Mutating a minibinder against a Shewanella LprI-like protein

The starting design was a 75-residue minibinder that laid two helices and a loop against a mostly helical face of its target, a lysozyme inhibitor LprI-like N-terminal domain-containing protein from Shewanella.

Target sequence: MRKFKMLVLLLFSFTAMAEDDSKQLKKEWNETCRNATSYKHGNYCLLKLEEKAVVLLDKKYQTLLEYLKKPDKDRLVDAQNKWIKYVTADCLFYSPTSKEGDYSYTYNVGCRLTHKLQRLEKLEDYNFGKGCNGCSW

Starting binder: DERFSLLDLLYYASKFRYRVQIRSPGNPAAQSRARALVRALLRLEEEAEESGGSTDPESVTVSPEEVRAALAEVP

Here is the predicted structure of the unmutated complex.
């Protein structure tokens, strides 16, 4: 009975409190990478999370493109391309040890992960099929 | 034969990726290749976990053959 209650509570929590992918990855970041025992381990953790974020972001982006027609499709493509260039430039500026520090590459990965999670959250907000005042989608 | 620490490989790949970003900020192909290298090495870690290996990434090692195969996936 205790195992059934725990299983039922987990299933209920999962279905009732399903979270966006961006929120799940932020939670994973806070729960795993902050406990790294070395900077190589921390770098691995950030790279792993960034790759998860890239996959989810690309999946969400492609899903949005499938629903959109011109000119909205072209506008999203343009926005995404400009966002990519912005993130690259911003994270080079953000790397506080400048061009040569051993920690600059770790801060660069963390900066890129932050931007990807924010972008994923933004794309999740578009709510296709749920109505939007003034939107064509 | 010699085996490589996966964390060491990811460390060097991460530094390479960062250097590409510094030196080639307007070259998306070079940046994409550097990211693909990181992805290929992360896949080796996933394969080690799926084979019932250690969940401790600091203990994961790979052979030169596995590294070569992973590099062949990078465009």
């Amino acid at each position: 009975m205790r195992k059934f209650k725990m299983l039922v509570l987990l299933l209920f929590s999962f279905t009732a409190m399903a979270e966006d992918d961006s929120k799940q990855l932020k939670k994973e970041w806070n729960e795993t990478c902050r406990n790294a025992t070395s900077y190589k381990h921390g770098n691995y953790c950030l790279l792993k999370l960034e790759e998860k974020a890239v996959v989810l972001l690309d999946k969400k982006y492609q899903t949005l493109l499938e629903y959109l027609k011109k000119p909205d499709k072209d506008r999203l493509v343009d926005a995404q391309n400009k966002w990519i260039k912005y993130v690259t430039a911003d994270c080079l500026f953000y790397s506080p040890t400048s061009k040569e520090g051993d920690y600059s590459y770790t801060y660069n990965v963390g900066c890129r992960l932050t931007h990807k999670l924010q972008r994923l959250e933004k794309l999740e907000d578009y709510n296709f099929g749920k109505g939007c005042n003034g939107c064509s989608w | 034969d010699e085996r490589f620490s996966l964390l060491d490989l990811l460390y060097y790949a991460s530094k390479f990726r960062y250097r590409v970003q510094i030196r080639s900020p307007g070259n998306p192909a070079a940046q994409s290749r550097a990211r693909a290298l990181v992805r290929a090495l992360l896949r080796l870690e996933e394969e080690a976990e799926e084979s019932g290996g250690s969940t401790d990434p600091e203990s994961v090692t790979v052979s030169p053959e596995e590294v070569r195969a992973a590099l062949a996936e990078v465009p």

Nothing was assayed; all structures and effects on binding were computed predictions.

On binder helix 1, L7 and L10 lay against target Y44, while Y11, K15 and Y18 gathered around target Y105. Binder D8 formed a salt bridge with target K40, and binder S14 a hydrogen bond with target N43. From helix 2, V38 met target L47, and L42 spanned target Y44, K48 and E51. The binder's loop added P57 against target H41 and Y44. Each variant was made from the best design so far, the incumbent, and compared with it.

1. Q21R+E45S changed both helices. Q21 had grazed target L92, N108 and R112, while E45 had hydrogen-bonded to target Y44 and paired with target K48. The change seemed to hurt predicted binding severely. No reliable complex emerged. Arginine may have been repelled by target R112, and serine was probably too short to replace the glutamate's contacts.

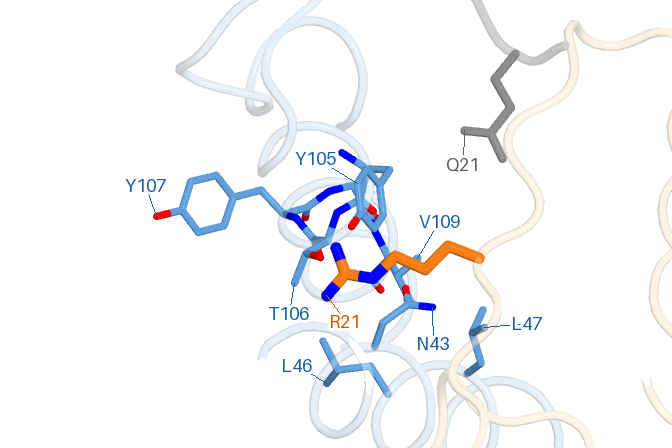
Q21R is overlaid on the earlier pose near target Y105, N108 and V109, with the old side chain gray, the new one orange and target residues blue. In every panel, a dashed line is a polar contact in that particular model; the discussion ignores those that don't recur across predictions.

2. K15E+P57Q+E58D replaced a lysine resting on target Y105, a proline against target H41 and Y44, and a glutamate hydrogen-bonded to target T37. Predicted binding afterward was far weaker. The binder could not be placed with confidence. Either the charge reversal at 15 or the loss of the loop's rigid proline could have been responsible.

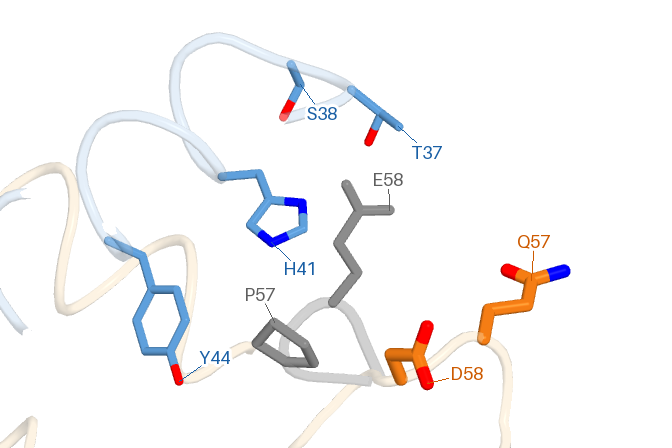
P57Q and E58D are overlaid on the earlier pose beside target T37, S38, H41 and Y44.

3. I22F+E58P altered a slight contact between I22 and target L92, along with the residue bonded to target T37. Of the two designs, the better predicted binder was the incumbent, by far. The variant's position was uncertain. A bulky ring might have fitted poorly at 22, or proline might have distorted the loop.

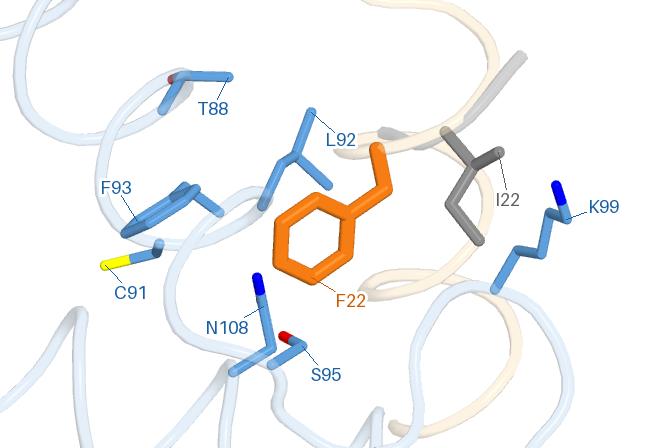
I22F is overlaid on the earlier pose near target T88, L92 and S95.

4. L7N+L10I changed two leucines, L7 against target K40, H41 and Y44, and L10 against target Y44 and L47. In silico, the pair was expected to lower affinity sharply. No dependable arrangement was found. Polar asparagine probably replaced leucine's packing poorly, and isoleucine, which branches near the backbone, is less suited to a helix.

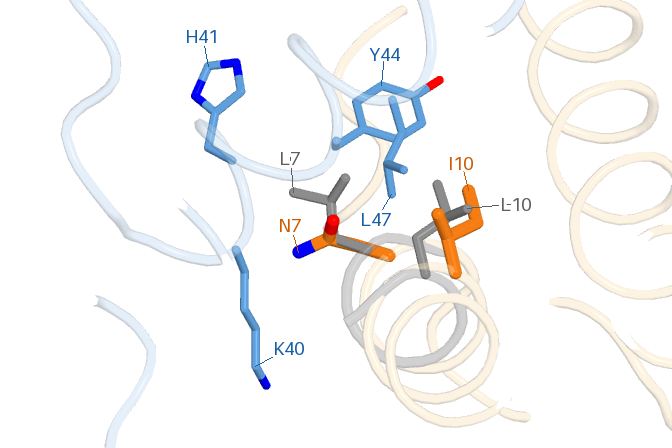
L7N and L10I are shown with target K40, H41, Y44 and L47.

5. R17Q+L42Y replaced an arginine that paired with target E50 but lay near the like-charged target R112, and the leucine spanning target Y44, K48 and E51. When evaluated, the mutations greatly hurt computed binding. The new contacts could not be established. Tyrosine may have been too large for the leucine's place, although its effect was not isolated.

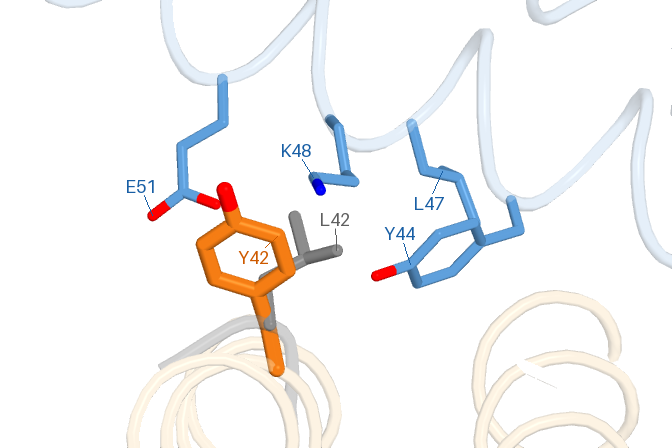
L42Y is shown with target Y44, L47, K48 and E51.

6. Q21K+E58Y changed the glutamine near target R112 and the glutamate bonded to target T37. The change seemed to do great harm to modelled binding. No trustworthy complex resulted. As in variant 1, a positive charge at 21 may have been unwelcome beside the target's arginine, though the loop tyrosine could also have contributed.

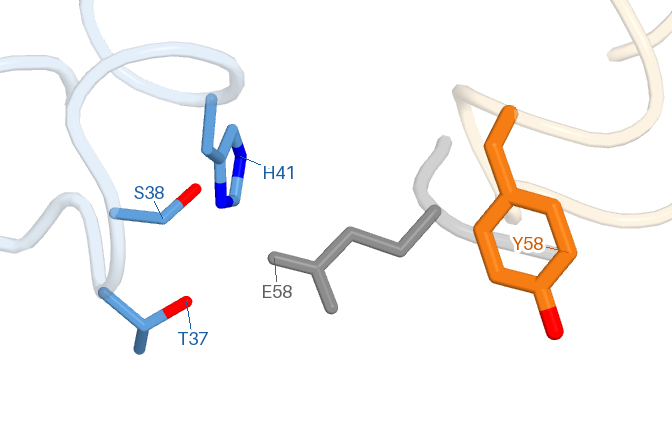
E58Y is overlaid on the earlier pose beside target T37, S38 and H41.

7. Y18H+L42Y+E45D replaced the tyrosine lying against target S104, Y105 and N108, and two residues touching target Y44 and K48. Binding after these mutations was predicted to be much weaker. The binder's placement was unresolved. Shorter side chains at 18 and 45 and a larger one at 42 plausibly disturbed the fit of both helices.

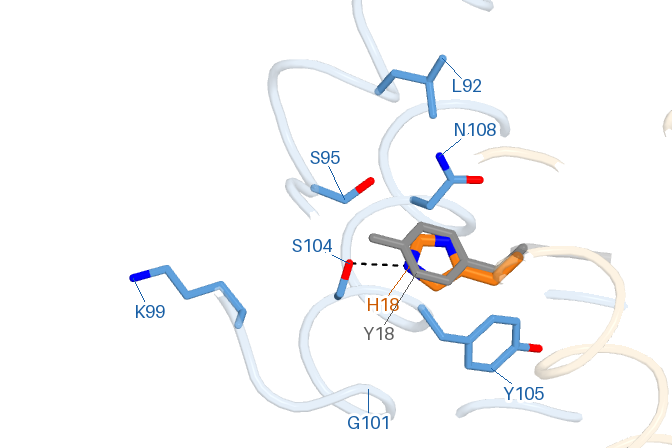
Y18H is shown with target L92, S104, Y105 and N108.

8. Y11D+L41F replaced a tyrosine touching target Y39, K40 and Y105, and a helix 2 leucine with no lasting target contact. Between incumbent and variant, the better predicted binder was the variant, and both mutations were carried forward. D11 lay against target K40 and hydrogen-bonded to target Y105, which also gained contact with binder S14. Aspartate may have suited the nearby lysine's charge. F41 still had no regular partner on the target, so any contribution from it was probably indirect.

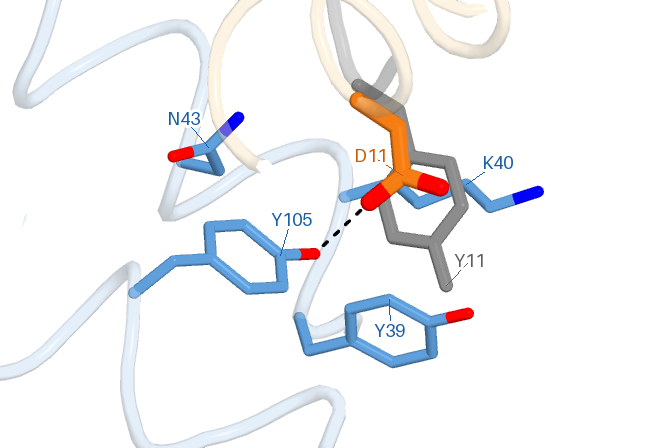
Y11D is shown with target Y39, K40, N43 and Y105.

9. L10I+D11Y+K15Q changed the leucine on target Y44 and L47, the aspartate bonded to target Y105, and a lysine that now formed a salt bridge with target D102. In silico, the combination was expected to reduce affinity greatly. I10 no longer reached target L47, and Q15 kept target Y105 but lost the salt bridge. The restored Y11 hydrogen-bonded to target D102, apparently without making up for the lost packing and charge pairing.

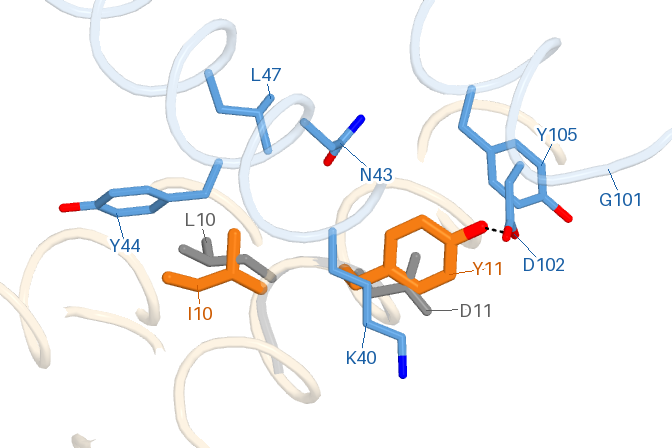
D11Y and L10I are shown with target K40, Y44, L47, D102 and Y105.

10. L7T+E49N replaced the leucine nestled against target K40, H41 and Y44, and a glutamate that by now only brushed target K48. On evaluation, the pair badly hurt predicted binding. T7 scarcely reached target K40 and Y44, and N49 made no persistent contact. Threonine was probably too short to fill the leucine's space.

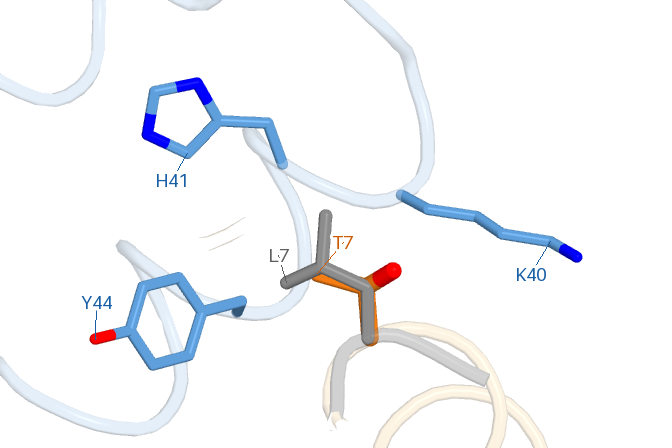
L7T is shown with target K40, H41 and Y44.

11. Y18Q+I22Y removed the ring lying against target S95, S104, Y105 and N108, and added one where I22 had grazed target L92. The change seemed to hurt predicted binding. The binder shifted, with Q18 hydrogen-bonding to target T88 and K116, and Y22 resting on target K85. Binder D8 lost its salt bridge to target K40, and binder L10 left target L47. This suggested that Y18 had helped hold helix 1 in register.

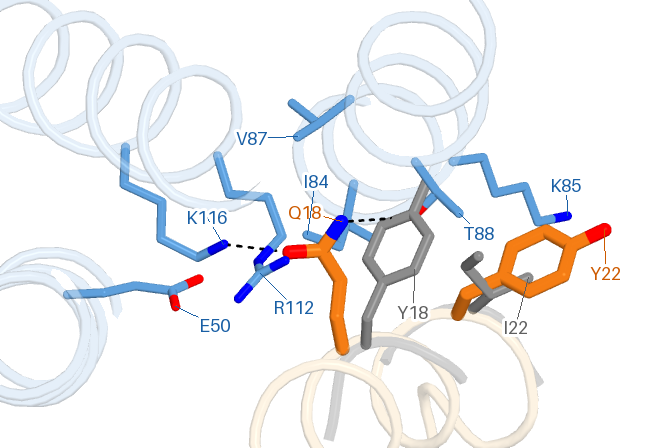
Y18Q and I22Y are shown near target I84, K85, T88, R112 and K116, with the old binder overlaid on the new pose.

12. R19Y+L42M+E58A changed an arginine paired with target E100, the leucine on target Y44, K48 and E51, and a glutamate skimming target T37, S38 and H41. Modelled binding afterward was far weaker. M42 added target L47 and A58 met target H41, but Y19 lost hold of the target. Binder L7 and L10 also lost packing on target Y44 and L47, respectively. The losses along helix 1 probably outweighed the gains.

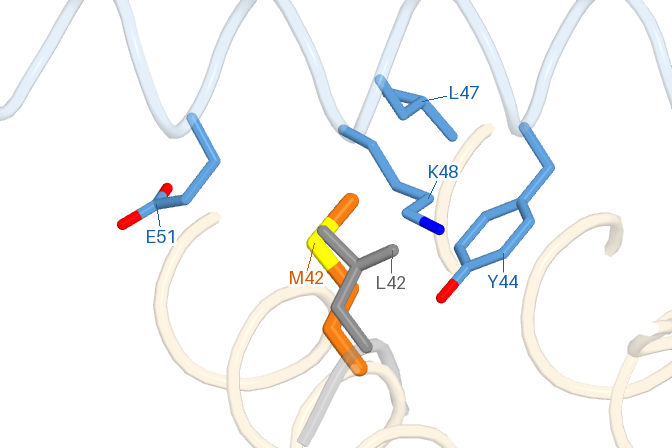
L42M is shown with target Y44, L47, K48 and E51.

13. L7F+K15M replaced the leucine against target K40, H41 and Y44, and the lysine engaging target D102 and Y105. Of the two designs, the incumbent was predicted to bind much better. The variant had no credible docked position. Phenylalanine may have crowded the leucine's site, and uncharged methionine could not have preserved the salt bridge.

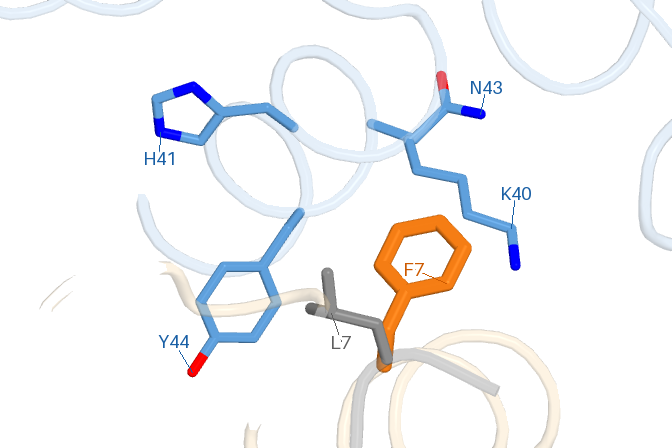
L7F is shown with target K40, H41, N43 and Y44.

14. R17Q+I22E+R43E changed the arginine paired with target E50, the isoleucine grazing target L92, and a helix 2 arginine without a stable target contact. In silico, the set was expected to raise affinity, and it became the incumbent. Q17 hydrogen-bonded to target R112 in place of binder Q21, E22 lightly touched target L92 and T97, and E43 remained unengaged. Removing positive charge near target R112 may have repaid the lost salt bridge. R17Q had also appeared in variant 5, which cast more suspicion on L42Y there.

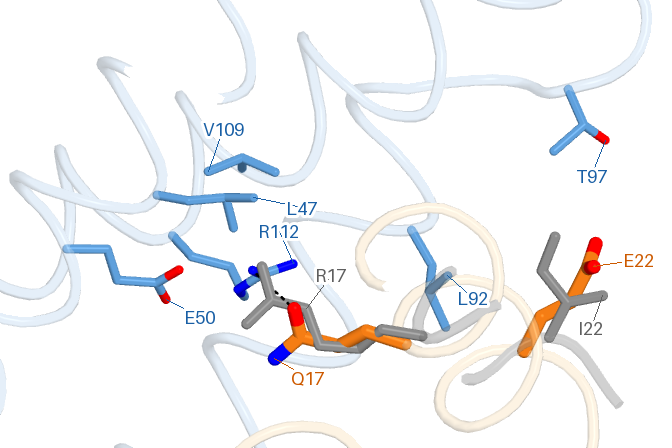
R17Q and I22E are shown with target E50, L92, T97 and R112.

15. Q21L+E45M replaced a glutamine now hydrogen-bonded to target N108, and the glutamate engaging target Y44 and K48. When evaluated, the pair helped computed binding, and both mutations were kept. L21 packed against target T88 and R112, and M45 against target Y44, while binder S14 and L42 gained contact with target L47. Nonpolar packing may have been worth more here than polar bonds, which must compete with water.

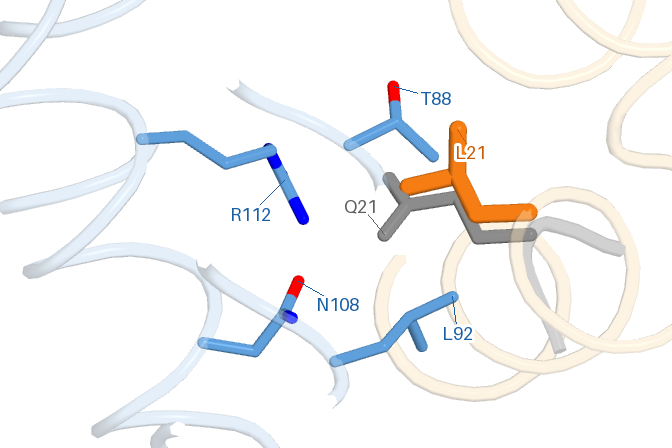
Q21L is shown with target T88, L92, N108 and R112.

16. D11W+R39Q+E58D changed the aspartate now against target Y39 and K40, an arginine resting on target E51, and the glutamate bonded to target T37 and S38. The change seemed to do little to predicted binding, so the incumbent stayed. W11 spread across target Y39, K40, N43, D102 and Y105, and Q39 hydrogen-bonded to target E51, but D58 lost the loop's bonds. Gains and losses may have cancelled.

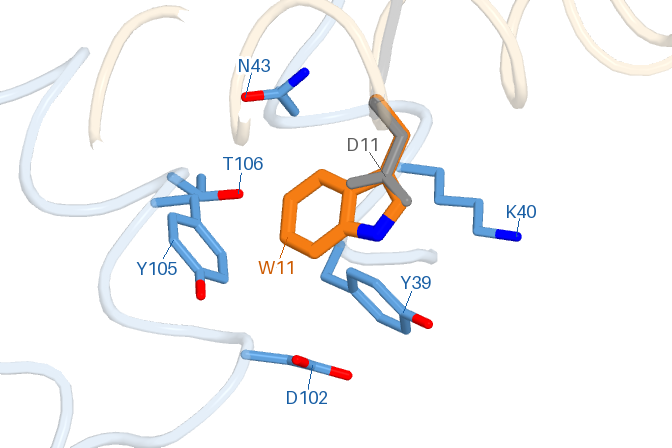
D11W is shown with target Y39, K40, N43, D102 and Y105.

17. K15R+R39M+E58D replaced the lysine on target D102 and Y105, the arginine on target E51, and the glutamate bonded to target T37 and S38. Predicted binding afterward was about the same, and the mutations were not kept. R15 stayed against target Y105 without the salt bridge, M39 still touched target E51, and D58 hydrogen-bonded to target H41. Similar packing apparently sufficed, suggesting that the bridge itself was dispensable here.

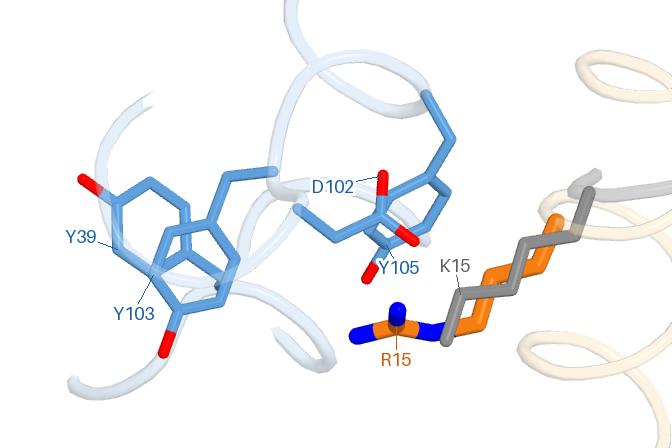
K15R is shown with target Y39, D102, Y103 and Y105.

18. L7E+Q17E+E49Y changed the leucine on target K40, H41 and Y44, the glutamine bonded to target R112, and a glutamate now bonded to target Y44. Of incumbent and variant, the better predicted binder was the incumbent. E7 held only target H41, and Y49 had no lasting contact. E17 formed a salt bridge with target R112 but lay near the like-charged target E50. Lost packing at 7 and mixed electrostatics at 17 were plausible costs.

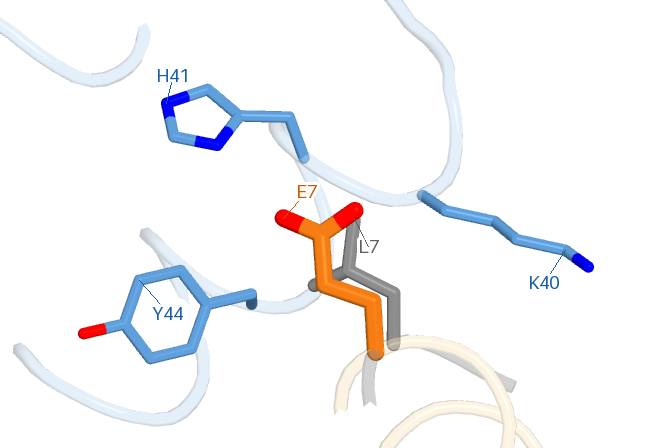
L7E is shown with target K40, H41 and Y44.

The best design overall was variant 15, carrying Y11D+R17Q+Q21L+I22E+L41F+R43E+E45M. It was predicted to bind far better than the starting design, and its interface was modelled with confidence.

Final binder: DERFSLLDLLDYASKFQYRVLERSPGNPAAQSRARALVRAFLELMEEAEESGGSTDPESVTVSPEEVRAALAEVP

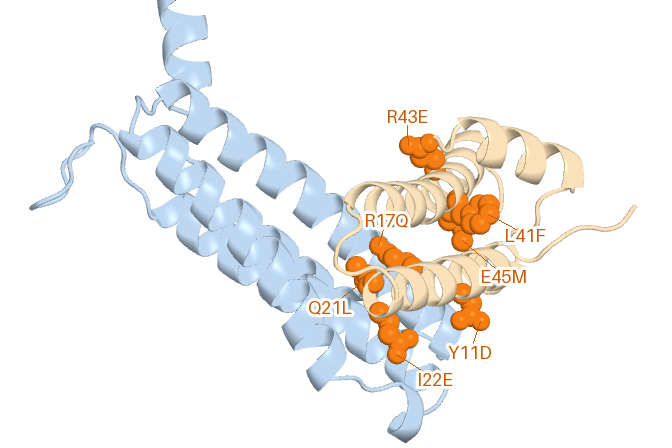
The final complex is shown with the target pale blue, the binder pale orange and the side chains that differ from the start as orange spheres.

Because mutations always came in groups, the preferences of single positions remained inferences. The predictions favored nonpolar cover for target Y44 and L47, supplied by binder L7, L10, V38, L42, M45 and P57. They also favored tyrosine at binder position 18 and a long, positive side chain at 15, both against target Y105. Near target R112, they preferred neutral glutamine at 17 and leucine at 21. Binder D8, S14 and R35 added polar links to target K40, N43 and E51, respectively. Binder position 11 accommodated aspartate or tryptophan, and position 39 arginine, glutamine or methionine.

The predictions disfavored every variant that replaced binder L7, L10, Y18 or L42, removed the positive charge at 15, or introduced one at 21. New contacts did not ensure a gain: the favored designs kept their central leucines and adjusted charge and packing around them.